Researcher: The target is a bacterial YdhG-like domain-containing protein.

Target sequence: MATGQSAPTTIDAYIDGFPNDVRAILRRIRTAVKEAAPEAEEAIKYGIPTFVLHGNLVHFAAFRHHIGFYPAPSGIDHFKDALSAYARAKGSVRFPLDTPIPYELIKRIVRFRVTENTTRKAPKKTATTTAKRTSTTTSKTTSKTTSKKAPTRPRKNTE

Starting minibinder sequence: SEELKKKILKQADLLEKGLKAKGANPSFFISDLKKAVRNNGDVRLILMIVLEQYKDIIKENKEIQKIAQKIADLAYKAFGDFPLDLEKYLNQ

Folding the sequences together gives this model.
């Protein structure tokens, strides 16, 4: 019978179900995520490790031959060039277990996702962009909040 | 739409049955998939997790692949993400 007993309820319990070498990798990924997202909460969702910060932030899991990393479609798309060597789908990337796991790249992706989730506004969409829309001459002058194309993430130096 | 959601839920039951017939215990994941369908959650993510969890079984069983592909197609129609080609995804 399908019960909760075959599924872990904590990341610790999830990790304990793997051989020592995979456990070490999973612990290092967990640490990397915590470093990049110190305010995120840990959870198990969909049977796998999940970090939550104003919604789901990232998930990760170990499989027979790879780590699956799930930073949402935006996390994959934004880092497309850095992820070019890895098998990907829209919201996922695979890191083979027989090669070094890119923990620093994982941290970069997680920090990007943190910025996305923390800058998201309340869902009242039609009114969200109304503030001072015409009275601030935002039309042509660098209305800095919206056309920041600079090569940095908005919070690279500060957060 | 609610009609598309009902079709996805039916296919999720078929996916569970197919995986169980091959010795898997997918019920936890399938339950989460069905919850996501009902609540407009991340159906695409959960389907990808299921595909990775049972990759070997799914790669070897065309009928199960067809069920999973149908879930992906219906989810695309229902929730507006991009299409997922399971054969390509599983063979990466």
């Amino acid at each position: 019978m399908a019960t909760g007993q075959s599924a872990p309820t904590t990341i610790d319990a999830y990790i304990d179900g793997f051989p020592n070498d995979v456990r070490a990798i999973l612990r290092r990924i967990r640490t990397a995520v915590k470093e990049a997202a110190p305010e995120a909460e840990e959870a198990i969702k969909y049977g796998i490790p999940t970090f939550v910060l104003h919604g789901n932030l990232v998930h990760f899991a170990a499989f027979r031959h790879h780590i699956g990393f799930y930073p949402a479609p935006s996390g994959i798309d934004h880092f497309k060039d850095a992820l070019s060597a890895y098998a990907r789908a829209k919201g996922s990337v695979r890191f083979p277990l027989d090669t070094p796991i890119p923990y620093e790249l994982i941290k970069r992706i997680v920090r990007f996702r943190v910025t996305e989730n923390t800058t998201r506004k309340a869902p009242k969409k039609t009114a969200t962009t109304t503030a001072k829309r015409t009275s601030t001459t935002t039309s042509k002058t660098t209305s800095k909040t919206t056309s920041k194309k600079a090569p940095t993430r908005p919070r690279k130096n500060t957060e | 739409s609610e009609e598309l959601k009902k079709k996805i839920l039916k296919q999720a039951d078929l996916l569970e049955k197919g995986l169980k017939a091959k010795g898997a215990n997918p019920s936890f994941f399938i339950s989460d998939l069905k919850k996501a369908v009902r609540n407009n959650g991340d159906v695409r993510l959960i389907l990808m997790i299921v595909l990775e969890q049972y990759k070997d079984i799914i790669k070897e069983n065309k009928e199960i692949q067809k069920i999973a592909q149908k879930i992906a197609d219906l989810a695309y129609k229902a929730f507006g993400d991009f299409p997922l080609d399971l054969e390509k995804y599983l063979n990466q």

Modeller: All structures here are predicted, and the binding outcomes are computed from them, not measured.

Researcher: The first round pairs the binder mutations Leu45Phe and Asp81Glu. Leu45, in helix 3, rests against the target's Tyr46, His59 and Tyr70, while loop residue Asp81 forms a salt bridge with target Lys90. Does the variant retain less predicted affinity than the start?

Modeller: Yes, it is predicted to retain less, so the start remains the baseline. No reliable bound arrangement emerges. Phenylalanine may be too bulky here, but either mutation could be responsible.

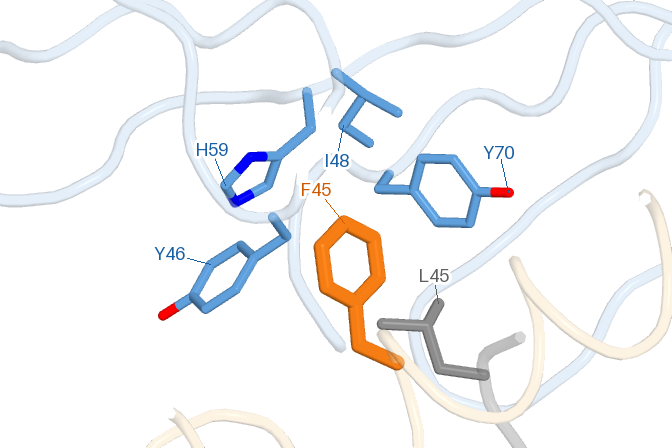
Leu45Phe is shown with the old side chain gray, the new one orange, and target Tyr46, Ile48, His59 and Tyr70 blue. Throughout, dashed lines are the polar contacts of just the one model drawn; the description keeps to bonds found in a majority of the models.

Researcher: Next is Glu52Asp, in helix 3. Glu52 touches target Phe63, hydrogen-bonds to His66 and forms a salt bridge with Arg94. Is this variant expected to bind worse than the baseline?

Modeller: No, it's predicted to be far better, and becomes the baseline. Asp52 keeps the salt bridge, sits against target Phe63 and His66, and hydrogen-bonds to Tyr70. The shorter side chain probably places its polar end more favorably.

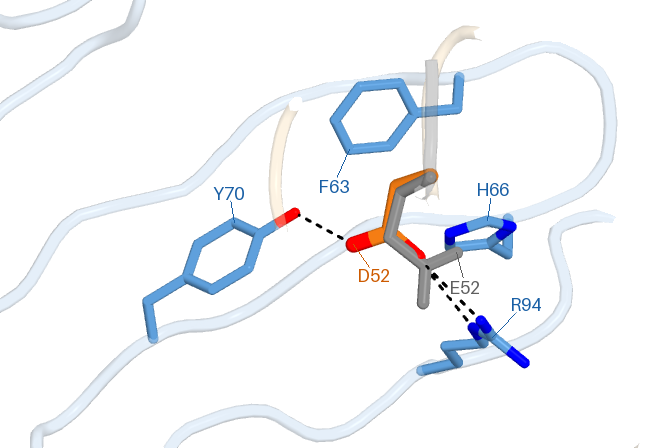
Glu52Asp is shown with target Phe63, His66, Tyr70 and Arg94, the old binder overlaid on the new pose.

Researcher: Binder Tyr89, in helix 5, lies against target Ala89 and Arg94, with a backbone hydrogen bond to the latter. Tyr89Glu: good idea or bad idea for binding?

Modeller: Bad idea; predicted binding drops sharply, and Tyr89 stays. The binder can't be placed with confidence. A possible attraction to the arginine apparently can't replace the ring's broad packing surface.

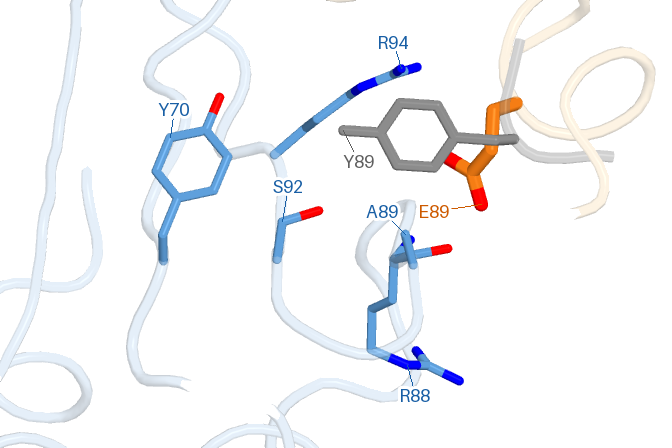
Tyr89Glu is shown with target Tyr70, Arg88, Ala89, Ser92 and Arg94.

Researcher: Binder Phe29, in helix 2, contacts target Gly4. Should I prioritize Phe29Leu when choosing binders to make?

Modeller: No particular reason; predicted binding is about unchanged, so the baseline stands. Leu29 only grazes target Tyr46, and the pose shifts. Binder Phe28 leaves target Ala7 and Gly47, while Asp52 gains a hydrogen bond to target His66, perhaps offsetting the loss.

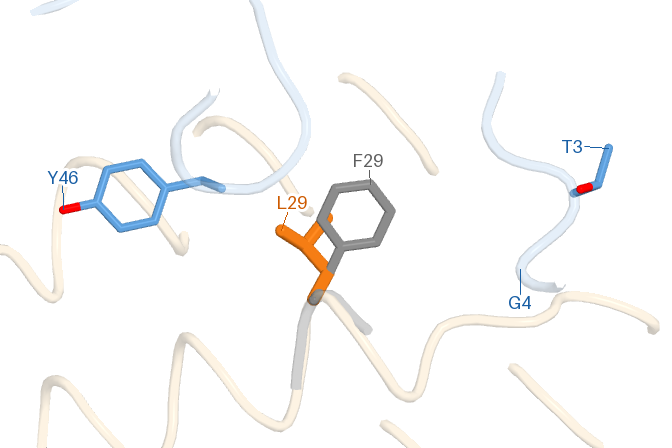
Phe29Leu is shown with target Thr3, Gly4 and Tyr46.

Researcher: Asp52Ile replaces the binder aspartate that bonds to target Tyr70 and Arg94. Does this variant retain less affinity than the baseline?

Modeller: Yes, far less in the prediction, so Asp52 stays. There is no dependable pose. Isoleucine can make neither polar interaction, and its branched shape may fit poorly.

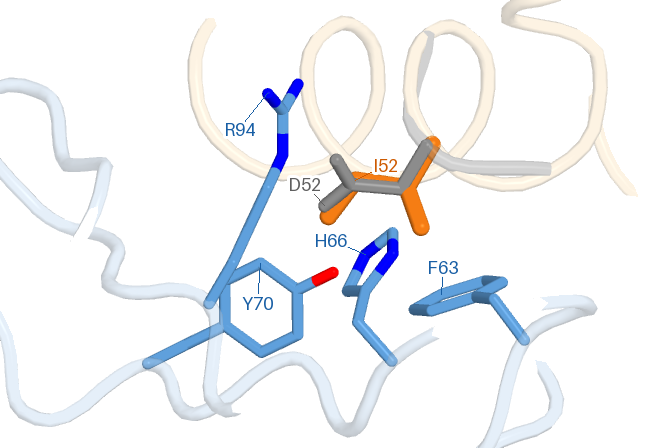
Asp52Ile is overlaid on the earlier pose, with target Phe63, His66, Tyr70 and Arg94.

Researcher: Now Ala78Leu comes with Tyr89Phe. Binder Ala78, in helix 4, has no consistent target contact; Tyr89 lies against target Ala89 and Arg94. Is the pair worse at binding?

Modeller: Yes, it's predicted to be worse, and neither is kept. Leu78 makes no stable contact, and Phe89 preserves the tyrosine's contacts. Binder Asp52 even gains a hydrogen bond to target His66, and binder Lys55 meets target Arg94. These contacts don't explain the decline, and the mutations' effects can't be separated.

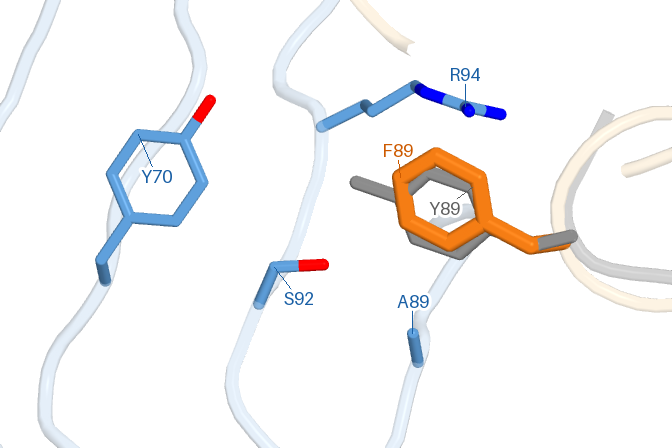
Tyr89Phe is shown with target Tyr70, Ala89, Ser92 and Arg94.

Researcher: Binder Phe29 touches target Gly4, while Gly41, in a binder loop, has no lasting contact. Phe29His with Gly41Glu: good idea or bad?

Modeller: Bad idea; modelled binding drops, and the baseline holds. The pose moves, with both new residues just brushing target Tyr46. Losing a hydrophobic ring or a flexible glycine could each be the cause.

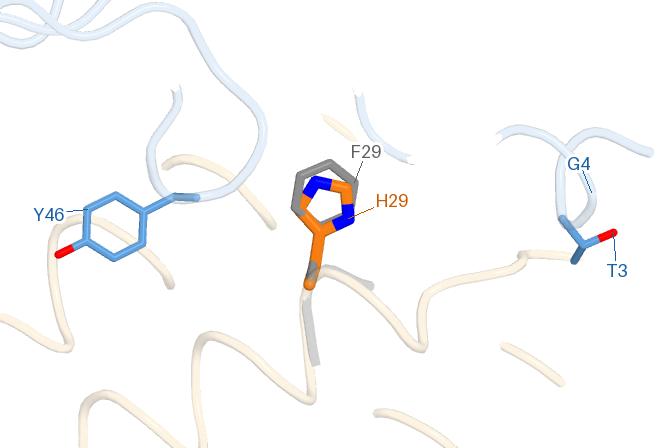
Phe29His is shown with target Thr3, Gly4 and Tyr46.

Researcher: Asp52Asn puts an amide in place of the binder carboxylate that engages target Tyr70 and Arg94. Should I prioritize it?

Modeller: No, deprioritize it on this baseline; predicted binding falls steeply. No convincing complex forms in the model. Asparagine is nearly the same size, which suggests that the charge matters in this setting.

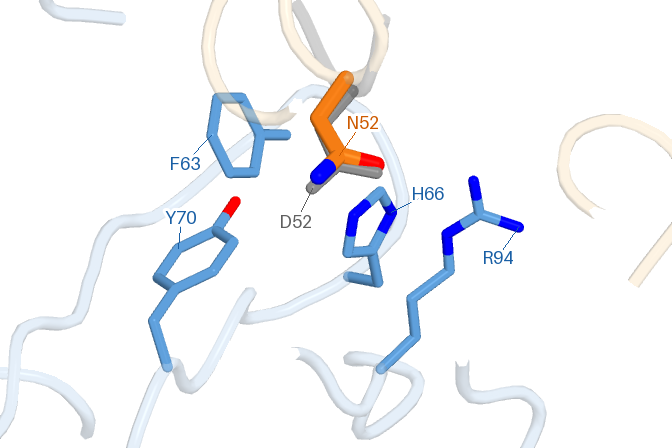
Asp52Asn is overlaid on the earlier pose, with target Phe63, His66, Tyr70 and Arg94.

Researcher: This round combines Asp52Asn with Asn61His. Binder Asp52 has those same partners, and loop residue Asn61 has no regular contact with the target. Does the variant retain less affinity than the baseline?

Modeller: Yes, its computed affinity is far lower, and both mutations are dropped. The pose is again uncertain. His61 evidently doesn't make up for losing the aspartate.

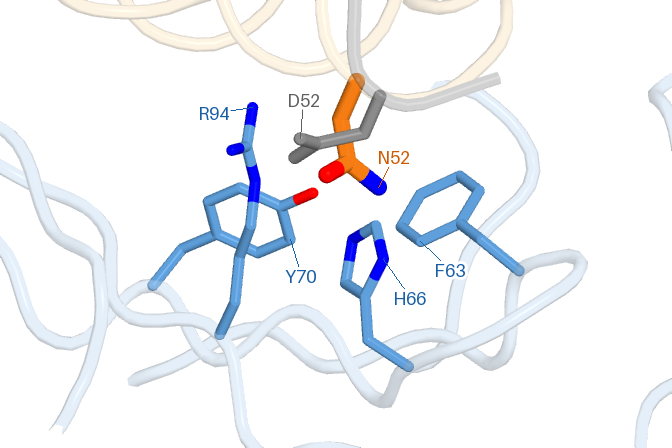
Asp52Asn from the double mutant is overlaid on the earlier pose, with target Phe63, His66, Tyr70 and Arg94.

Researcher: Next are Asp32Val and Asp81Gly. Binder Asp32, in helix 2, skims target Tyr46 and Gly47, while Asp81 has no persistent contact in this baseline. Is the variant worse at binding?

Modeller: No, it's predicted to be far better, and becomes the baseline. The pose shifts and Val32 settles against target Tyr46. Binder Asp42 gains a backbone hydrogen bond to that tyrosine, and Asp52 a hydrogen bond to target His66. Valine plausibly suits the aromatic ring better than a charged group does, though Gly81, without a steady contact itself, could help by freeing its loop.

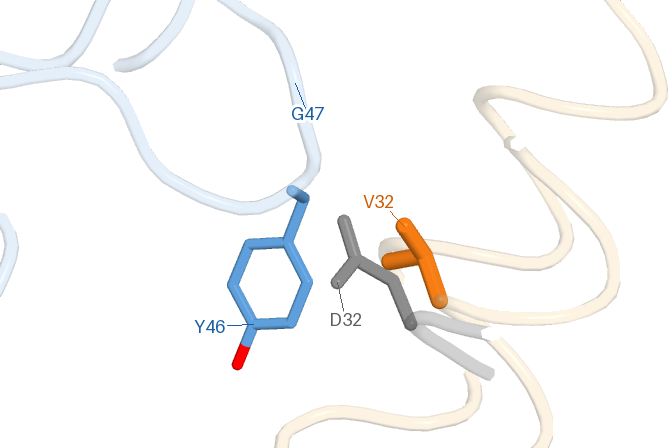
Asp32Val is shown with target Tyr46 and Gly47.

Researcher: Binder Phe28, in helix 2, rests on target Ala7 and Gly47, and binder Ile46, in helix 3, on target Tyr46. Phe28Tyr with Ile46Ala: good idea or bad?

Modeller: Good idea; predicted affinity rises, and both join the baseline. Tyr28 keeps the same partners, while Ala46 hardly reaches target Tyr46. Binder Ala36 now meets that ring, and Asp56 hydrogen-bonds to target His65, although binder Met48 and Ile49 lose contact with target Gly91 and Tyr70, respectively. The smaller alanine may let the target's Tyr46 settle against helix 2, but this round alone can't assign credit.

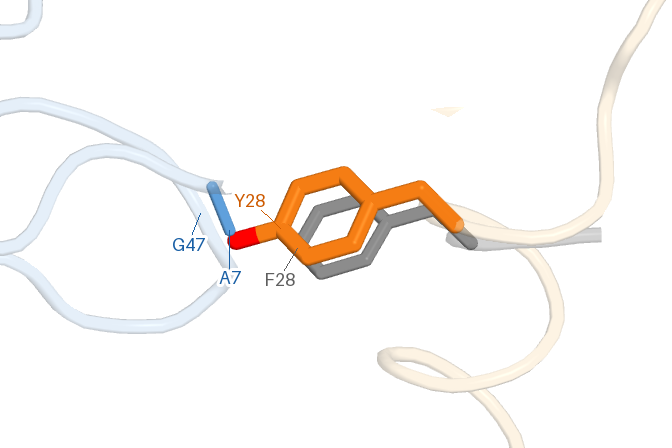
Phe28Tyr is shown with target Ala7 and Gly47.

Researcher: Tyr28Phe removes the hydroxyl from the binder ring lying on target Ala7 and Gly47. Should I prioritize it?

Modeller: No particular reason; expected binding is about the same, and Tyr28 stays. Phe28 keeps both contacts. The two lost last round return, while binder Ala36 leaves target Tyr46. The hydroxyl seems dispensable, pointing to Ile46Ala as the likely source of the previous gain.

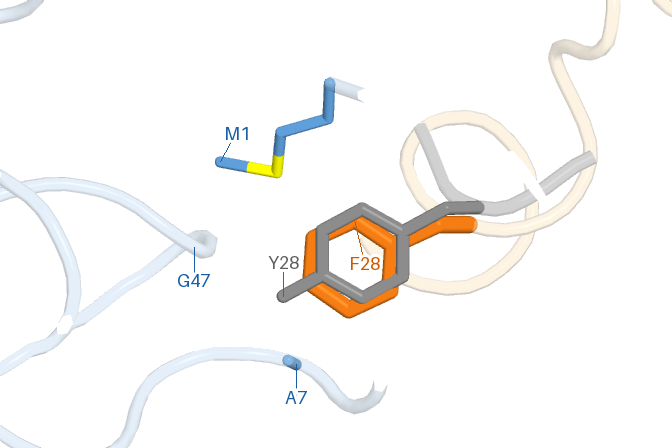
Tyr28Phe is shown with target Met1, Ala7 and Gly47.

Researcher: Binder Lys55, in helix 3, lies against target Arg94, bringing two positive charges together. Does the Lys55Met variant retain less affinity than the baseline?

Modeller: No, it is predicted to hold more, and becomes the baseline. Met55 fits against target His66 and Arg94, though binder Tyr89 loses a hydrogen bond to target Ser92. Methionine probably relieves the repulsion while keeping a long chain for packing.

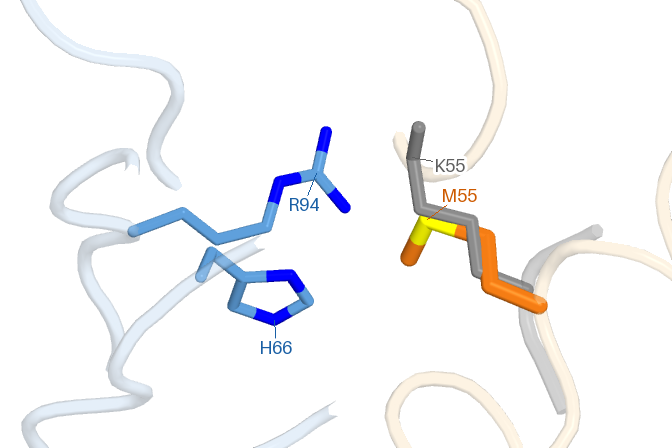
Lys55Met is shown with target His66 and Arg94.

Researcher: Binder Asp52 now touches target Phe63 and His66 and hydrogen-bonds to Tyr70. Is the Asp52Leu variant worse at binding?

Modeller: Yes, far worse in the prediction, so it isn't kept. Leu52 still touches Phe63 and His66 but lacks the hydrogen bond. Binder Met48 also loses target Ser92, and Met55 loses target Arg94. Nonpolar packing alone seems insufficient here.

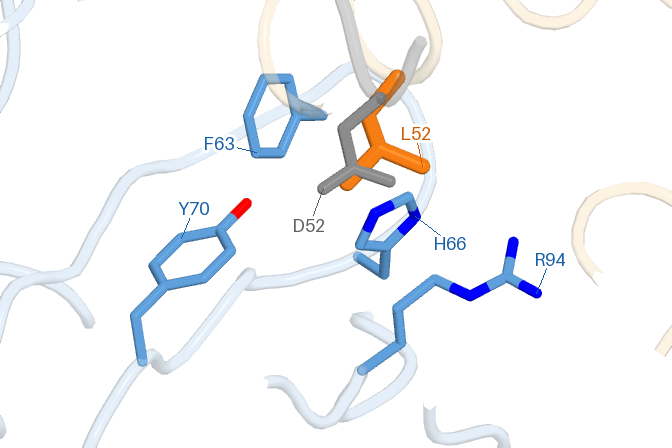
Asp52Leu is shown with target Phe63, His66, Tyr70 and Arg94.

Researcher: And Asp52Asn on this baseline, replacing that same partner of target Phe63, His66 and Tyr70: good idea or bad?

Modeller: Neither, really. Predicted binding holds about steady, and Asp52 stays. Asn52 keeps the packing and hydrogen-bonds to target His66 instead of Tyr70. The charge may matter less now that the aspartate has no salt bridge to lose and binder Lys55 is gone, but several mutations separate this baseline from the earlier one.

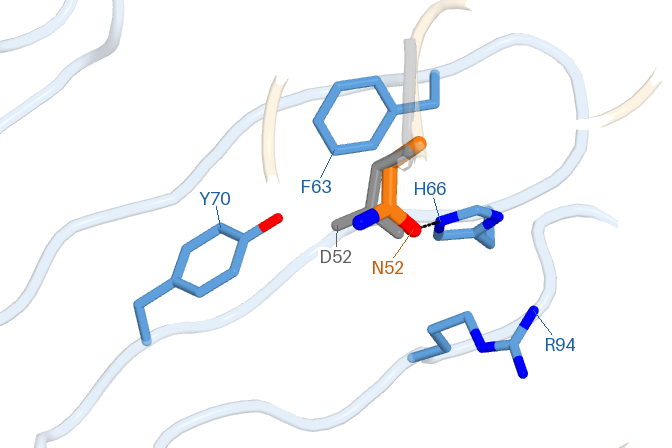
Asp52Asn is shown with target Phe63, His66, Tyr70 and Arg94.

Researcher: Gln92, in the binder's terminal loop, touches target Ala87 and hydrogen-bonds to the backbone of Arg88. Should I prioritize Gln92Trp?

Modeller: No particular reason; computed binding is essentially unchanged, so Gln92 remains. Trp92 lies against target Ala87 and Arg94 but gives up that hydrogen bond. Binder Arg44 gains one to the backbone of target Lys90, and Tyr89 one to target Ser92. The gains and losses may cancel.

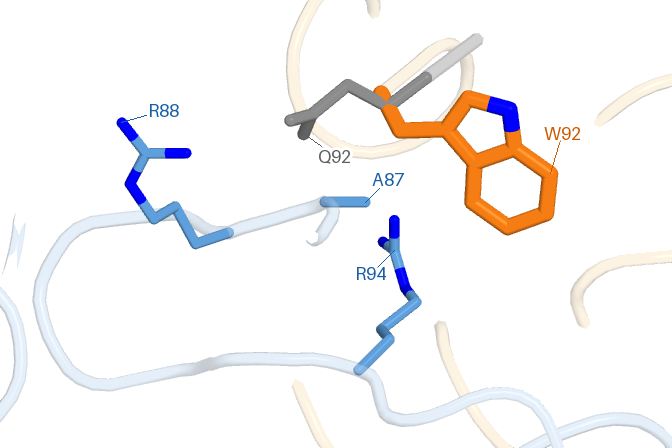
Gln92Trp is shown with target Ala87, Arg88 and Arg94.

Researcher: Which design ranks best overall?

Modeller: The one carrying Phe28Tyr, Asp32Val, Ile46Ala, Glu52Asp, Lys55Met and Asp81Gly. It has a confidently modelled interface and is predicted to bind far better than the start.

Its sequence: SEELKKKILKQADLLEKGLKAKGANPSYFISVLKKAVRNNGDVRLALMIVLDQYMDIIKENKEIQKIAQKIADLAYKAFGGFPLDLEKYLNQ

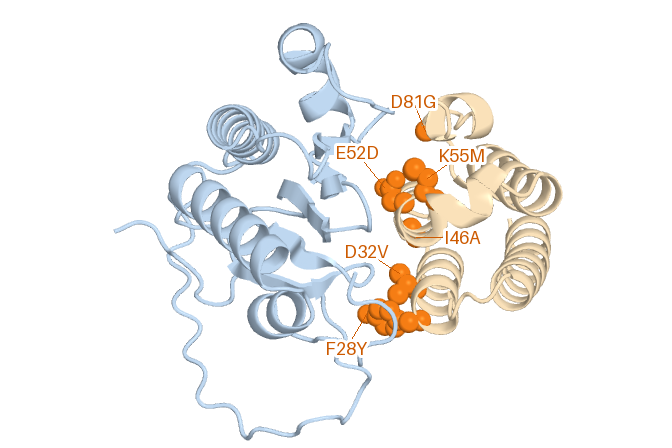
The whole final complex is shown with the target pale blue, the binder pale orange, and side chains that differ from the start as orange spheres.

Researcher: What does this target want from a binder?

Modeller: The predictions favor a short polar side chain at binder position 52, facing target Phe63, His66 and Tyr70. Aspartate is the safest choice, with asparagine tolerated only in the later background. Nearby, they favor neutral methionine at 55 against target Arg94.

Around target Tyr46, they favor a small residue at binder 46, valine at 32 and leucine at 45, although the last two rest on paired mutations. Either phenylalanine or tyrosine serves at 28, and tyrosine is the best-supported choice at 89. Binder Phe29, Met48, Ile49 and Phe82 add hydrophobic packing, while Asp56 forms a salt bridge with target Arg64.

The predictions argue against isoleucine, leucine or the longer glutamate at binder 52, lysine at 55, and glutamate in place of the ring at 89.